Scientist: The target is ribosome maturation factor RimP from Bacteroidota: MITKERILELAQEHLKDSPRFLVELRVTSDNQIELFIDGDENVSIDECVDLSRHIEFSLDRETEDFALSVSSAGLDLPLKFIRQYPKYIGENFLLKLKSGEQLLVRLEKVSEQEITVVPLGLNPNAKKGTQKKYIQGTPLNLTLDLIEESKIEITF

The starting minibinder is: MTVEEFLQKLYERFGEVFAENGVATKEERAAFRAAFEKDPSVLKTIYKAMRHSDEDQREFLDLYREYARDQ

Predicted complex (target, then binder):
């Protein structure tokens, strides 16, 4: 029987001592399995394929039907773990705090369970495109347990 | 780089994604360029179409940021 626990075990076996780690695992009752991994650097398609092959071969091909998908977490999934943050130093984030407050910030520094961010406010003079879009606020140190949701904020 | 050079680089690398999103013919690409020059956020649809590839999304953003620094 294919269980979430069994898939976790196989994934962790493959990812052990590597710069890649599991971020999210979804297993449905009809054996649709989705794994999302992240890494200390960008995750390649080959790394996703390698993990997929490891799990597929370990699940004895003769026992049950399943569909397996392994993907990188990408830039659109909320960050869950402090380990995901260092590669995004300098990027903008939309933070939703557990207090209910929402902040647009730039990530400046990452430590064990804490991030240092600079709040960004809209510059009222930026309408013409001749001024910086954001005005920087006073840096904040936030422990991850104060954060409800943290997403990379992509602007074009 | 110029807007033409930038879009050409995007089409060369991500042409299949553009095609899947209705930007494949010369006429469609000309229309896309006009829309992009009005509002760069039109790139967001193409970017989100690559949501299952961290590498592709990062490369797309890096190219845009290179272009944007020159503007």
């Amino acid at each position: 029987m294919i269980t979430k626990e069994r898939i976790l075990e196989l994934a962790q076996e493959h990812l052990k001592d590597s710069p890649r780690f599991l971020v999210e695992l979804r297993v449905t009752s009809d054996n649709q399995i989705e794994l999302f991994i992240d890494g200390d650097e960008n995750v390649s398609i080959d790394e996703c394929v390698d993990l997929s092959r490891h799990i597929e071969f370990s699940l004895d091909r003769e026992t049950e039907d399943f569909a397996l998908s392994v993907s990188s977490a990408g830039l659109d999934l909320p960050l869950k773990f402090i380990r995901q943050y260092p590669k995004y130093i300098g990027e903008n984030f939309l933070l939703k705090l557990k207090s209910g407050e929402q902040l647009l910030v730039r990530l400046e520094k990452v430590s064990e369970q804490e991030i240092t961010v600079v709040p960004l406010g809209l510059n009222p003079n930026a309408k013409k495109g001749t001024q910086k879009k954001y005005i920087q606020g006073t840096p904040l140190n936030l422990t991850l347990d104060l954060i409800e949701e943290s997403k990379i904020e992509i602007t074009f | 780089m110029t807007v033409e050079e930038f879009l050409q680089k995007l089409y060369e690398r991500f042409g299949e994604v553009f095609a899947e999103n209705g930007v494949a013919t010369k006429e469609e690409r000309a229309a896309f360029r006009a829309a992009f020059e009005k509002d760069p956020s039109v790139l967001k649809t193409i970017y989100k179409a690559m949501r299952h590839s961290d590498e592709d999304q990062r490369e797309f953003l890096d190219l845009y940021r290179e272009y944007a620094r020159d503007q």

Colleague: Every structure and outcome here is a computer prediction, unconfirmed by experiment.

Scientist: What happens with E55L and L61I in the binder's fourth helix?

Colleague: Predicted affinity is about the same, so the starting design remains the parent, our reference for comparison. Position 55 only grazes the target either way. Isoleucine at 61 keeps the leucine's contact with target I154 but loses F156, while binder D54 gains a hydrogen bond to the target's G74 backbone.

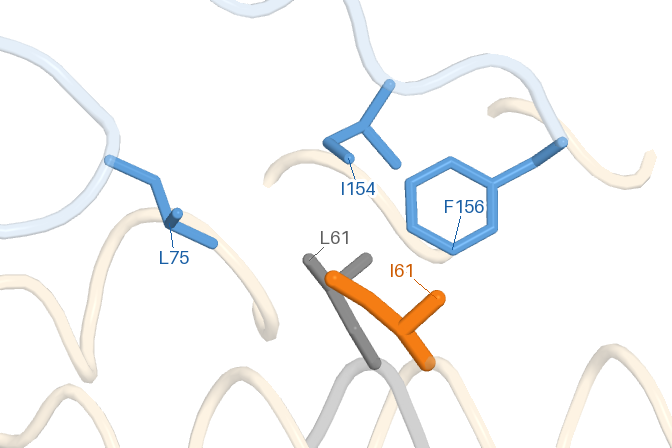
L61I near target L75, I154 and F156, with the old side chain gray, the new one orange and target residues blue. In every panel, a dashed line is a polar contact in that particular model; the text follows the consensus of the predictions, so the two can differ.

Scientist: And E55L paired with D54I?

Colleague: That is expected to hurt, so we keep the parent. Binder D54 forms a salt bridge with target K87, though it also sits near the like-charged D38. The mutant has no reliable pose from which to read new contacts. Since E55L is tolerated in the previous pair, I suspect the nonpolar isoleucine.

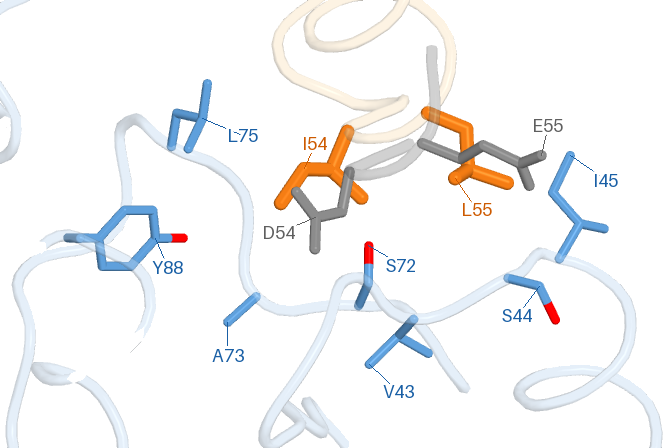
D54I and E55L near target V43, S44, I45 and S72.

Scientist: What about D54N alone?

Colleague: Predicted affinity is higher, and this becomes the parent. Asparagine gives up the K87 salt bridge but hydrogen bonds to target D38 and the backbones of V43 and A73, while lying against N42 and S72. Binder H52 also gains backbone pairing with target S72. A neutral amide probably relieves the charge repulsion while supplying a hydrogen bond donor.

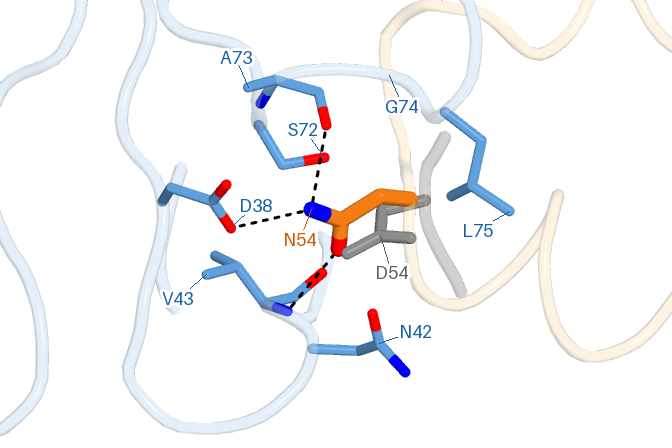
D54N among target D38, N42, V43, S72 and A73.

Scientist: How does P40D fare, in the third helix?

Colleague: No real change is predicted, and the parent stays. Proline and aspartate both touch target F156, so that contact seems not to need a nonpolar residue.

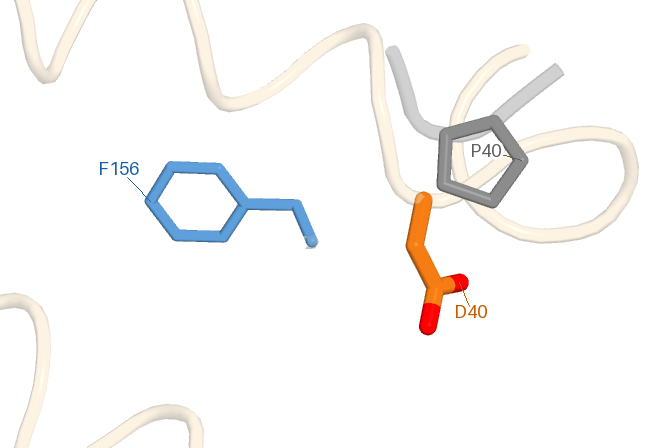
P40D beside target F156.

Scientist: Suppose we combine L43G and Q57I.

Colleague: Predicted affinity drops, so neither is kept. Glycine loses the leucine's contact with target F156 and may loosen the third helix. In the fourth, isoleucine touches target L75 but cannot make the glutamine's hydrogen bond to its backbone. Either mutation could be responsible.

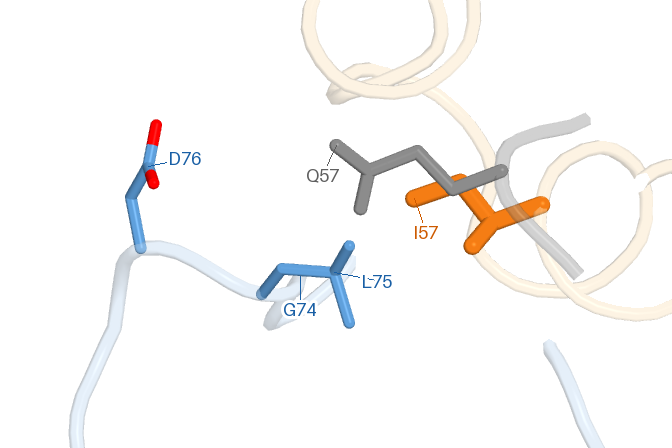
Q57I near target G74, L75 and D76.

Scientist: What does N54S do?

Colleague: It leaves predicted affinity about level, and we retain asparagine. Serine hydrogen bonds to target S72 but drops the bonds to D38, V43 and A73. Binder S53 also loses target I45, while binder H52 trades target S71 for F36. Being polar and uncharged may matter more at 54 than any particular bond.

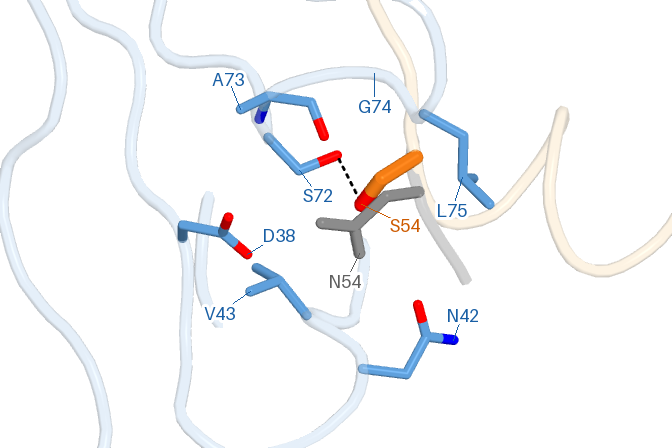
N54S among target D38, V43, S72 and A73.

Scientist: And L43F?

Colleague: The design is expected to bind much like the parent, which stands. Phenylalanine meets target F156 as leucine does, and binder N54 picks up target L75. An aromatic ring here brings no evident advantage.

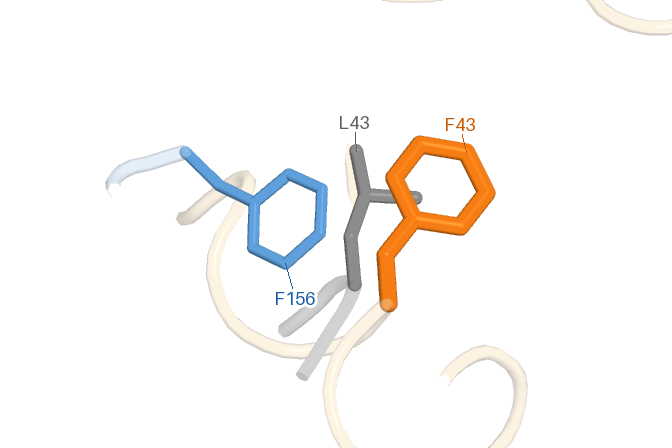
L43F beside target F156.

Scientist: How about R51K with R65I?

Colleague: Together they are predicted to make little difference, so we leave them out. In the loop between the third and fourth helices, R51 loses its salt bridge with target D76, and lysine merely brushes S71 and S72. Position 65 loses its bridge with target E91. Both bridges may be dispensable, although binder H52's new contact with target I45 could compensate.

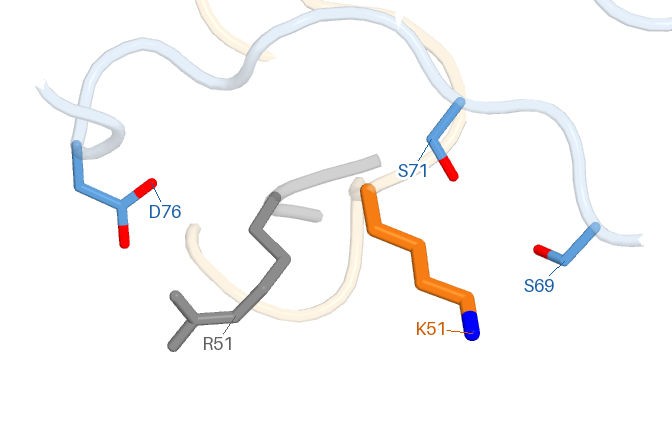
R51K near target S69, S71 and D76.

Scientist: And R51Q with E55L?

Colleague: This pair is expected to hurt and is set aside. Glutamine swaps the bridge with target D76 for a hydrogen bond to the L75 backbone. Where E55 rests against target N42 and S44, leucine only skims N42. The binder shifts: its K48 takes over D76, its H52 loses the bonds to S71 and S72, and its S53 leaves I45. That disrupted loop may be the cost, but I cannot assign it to either mutation.

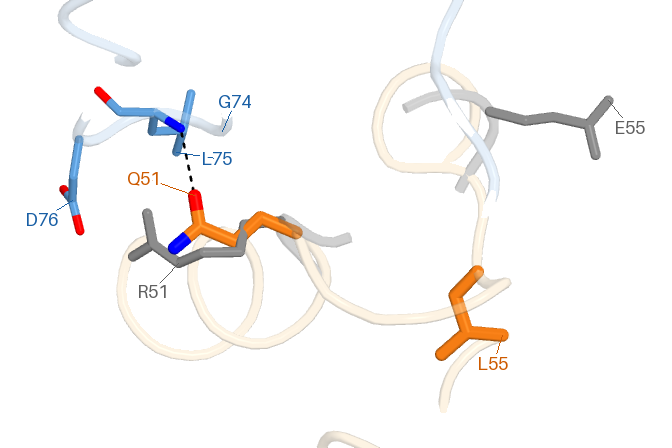
R51Q and E55L near target G74, L75 and D76, with the old binder overlaid on the new pose.

Scientist: What comes of F60M, in the fourth helix?

Colleague: Predicted affinity hardly moves, and the parent is unchanged. Phenylalanine lies against target F156, whereas methionine makes no lasting contact. Other binder residues around F156 may be enough.

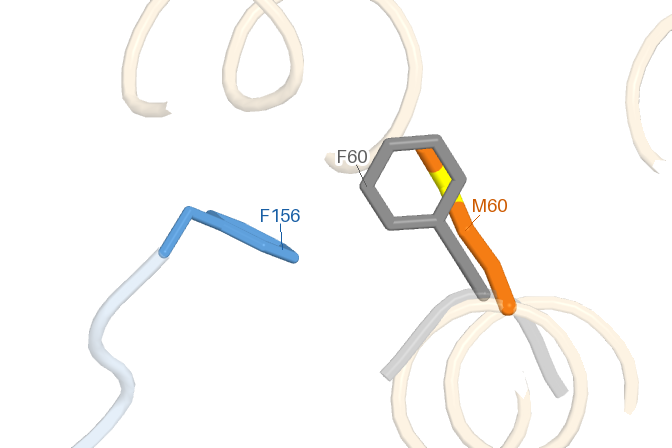
F60M near target F156.

Scientist: And Y47W, in the third helix?

Colleague: It is expected to help, giving us a new parent. In the old parent, tyrosine contacts target I154 and F156; tryptophan keeps both and reaches L75 and D76. Binder N54 also gains L75, while binder P40 loses F156. The larger ring plausibly covers more of this mostly hydrophobic patch.

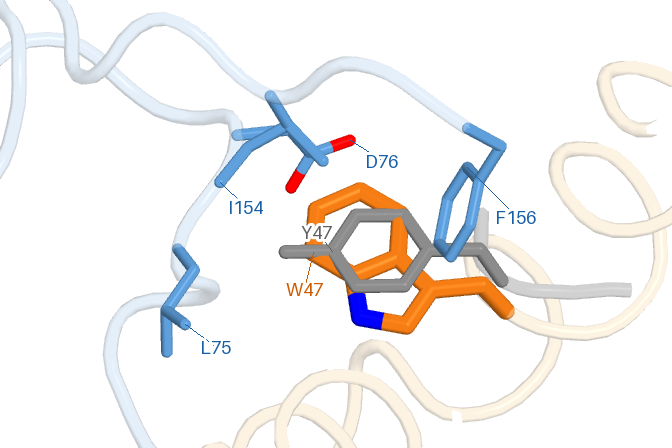
Y47W against target L75, D76, I154 and F156.

Scientist: What about Y64F?

Colleague: The predicted effect is negligible, so tyrosine stays. Either ring rests on target F156 from the binder's fourth helix, suggesting that the hydroxyl contributes little.

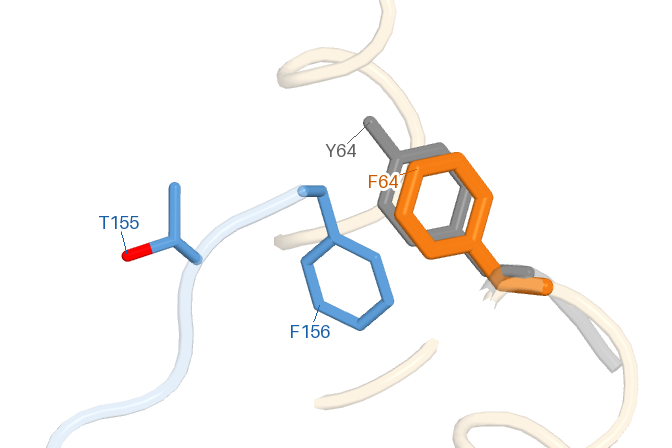
Y64F beside target T155 and F156.

Scientist: How do H52K and E55Q do together?

Colleague: Predicted affinity rises, and both carry forward. Lysine replaces the histidine's hydrogen bond to target S71 with packing against I45 and S71, preserving the backbone pairing with S72. Glutamine keeps the glutamate's contacts and fits against target V43 too. Binder R51 now bonds to target S72 and D76, though binder R58 loses N42. A more positive binder may suit a site bearing D38 and D76, but the mutations' shares are unresolved.

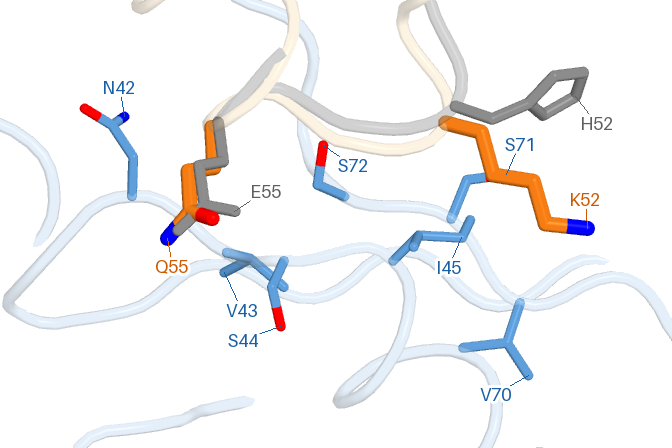
H52K and E55Q along target N42 to I45 and V70 to S72.

Scientist: And S41D, in the third helix?

Colleague: It is expected neither to help nor to hurt, and we keep serine. Both residues sit at the fringe of target F156, probably too peripheral for the charge to matter.

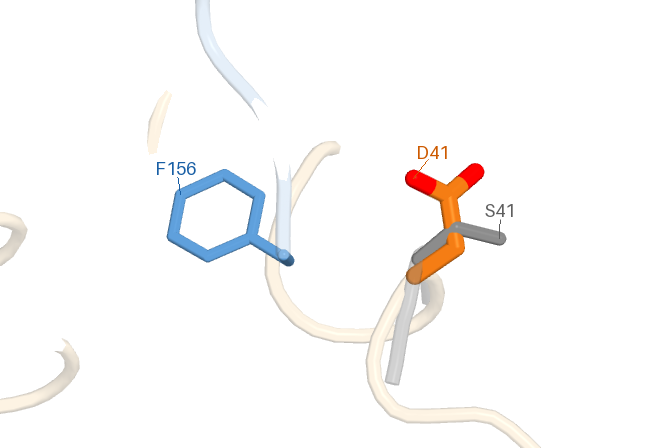
S41D near target F156.

Scientist: What happens with W47K and S53L?

Colleague: Predicted affinity is far lower, so the parent stands. Lysine forms a salt bridge with target D76 and still touches F156, but abandons L75 and I154. Leucine still meets target I45 but loses the serine's hydrogen bonds to the V43 and I45 backbones. Binder R51 loses its bonds to target S72 and D76, too. The new bridge apparently cannot offset the lost packing and hydrogen bonds, though either mutation might dominate.

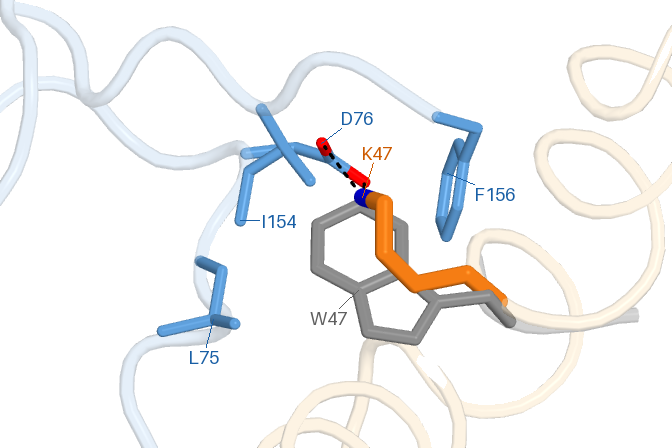
W47K near target L75, D76, I154 and F156.

Scientist: How about K48Q with R51K?

Colleague: Predicted binding is essentially unchanged, and neither is adopted. Glutamine barely reaches target D76, which K48 lies against. Lysine at 51 gives up the arginine's bonds to D76 and S72. Again, pairing a charge with D76 looks optional.

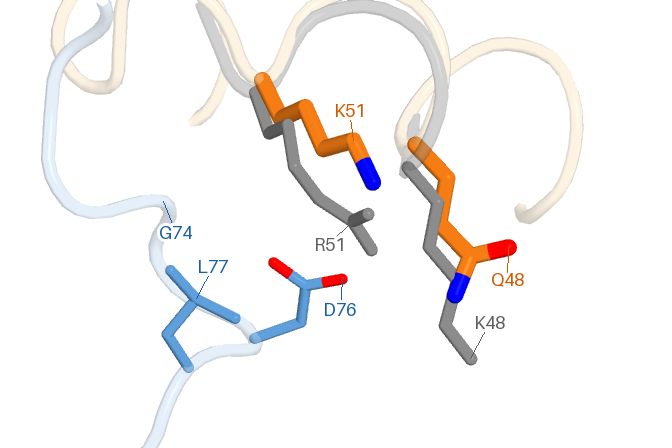
R51K and K48Q near target G74, D76 and L77.

Scientist: And K52S?

Colleague: It is expected to bind about as well as the parent, which we keep. Serine loses the packing against target I45 and S71 but preserves the backbone bonds to S72. So the earlier gain probably does not depend on lysine's length or charge.

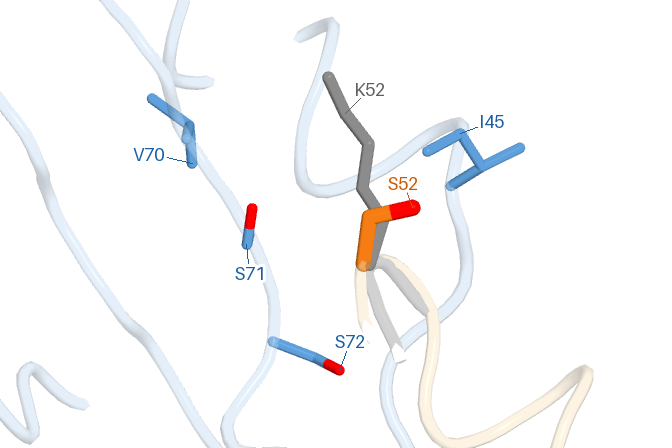
K52S near target I45, V70, S71 and S72.

Scientist: What about L43A?

Colleague: Predicted affinity holds steady, and leucine stays. Even alanine reaches target F156, so bulk seems unnecessary here. That hints at Q57I as the liability in the L43G pair, although glycine could have its own cost.

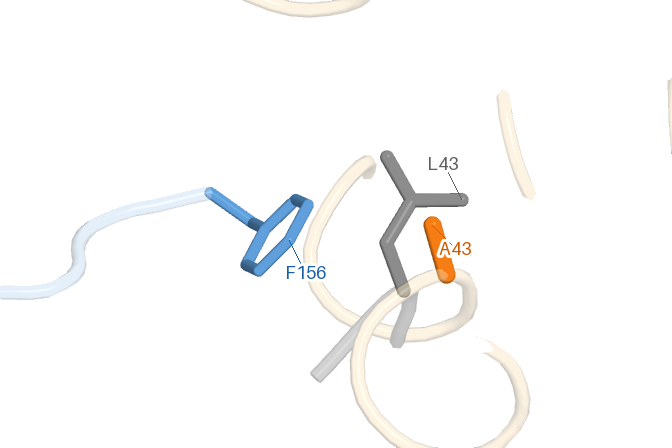
L43A beside target F156.

Scientist: Which design comes out best overall?

Colleague: The one carrying Y47W, H52K, D54N and E55Q, with a confidently modelled interface and far higher predicted affinity than the start: MTVEEFLQKLYERFGEVFAENGVATKEERAAFRAAFEKDPSVLKTIWKAMRKSNQDQREFLDLYREYARDQ

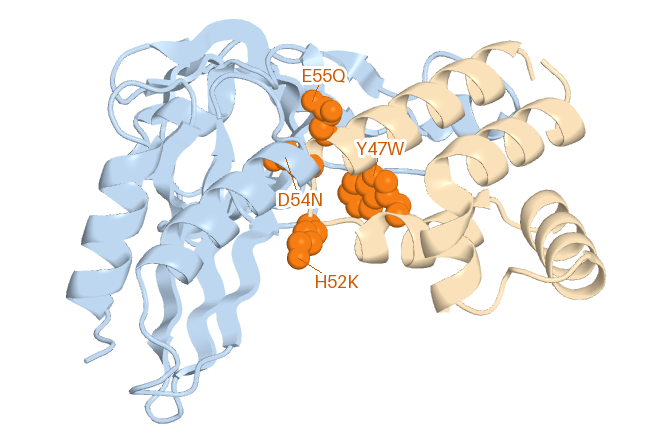
The final complex, with the target pale blue, the binder pale orange and side chains that differ from the start as orange spheres.

Scientist: So what does this target want from a binder?

Colleague: The predictions favor a large aromatic residue at binder position 47, with tryptophan covering target L75, I154 and F156. They also favor an uncharged polar residue at 54, asparagine or serine, near target D38 and S72. Around it, the binder grips the target's backbone: position 52 pairs with S72, S53 bonds to V43 and I45, and Q57 bonds to L75. Glutamine suits 55, though its benefit appears only alongside H52K.

Binder positions 43, 60, 61 and 64 surround target F156 but accept the uncharged replacements discussed, with glycine at 43 in doubt. The salt bridges to target D76 and E91 seem less important.

Avoid a negative charge at 54. On the weaker evidence of paired mutations, also avoid lysine at 47, nonpolar replacements at 53, 54 and 57, and combinations that pull the loop away from target S72.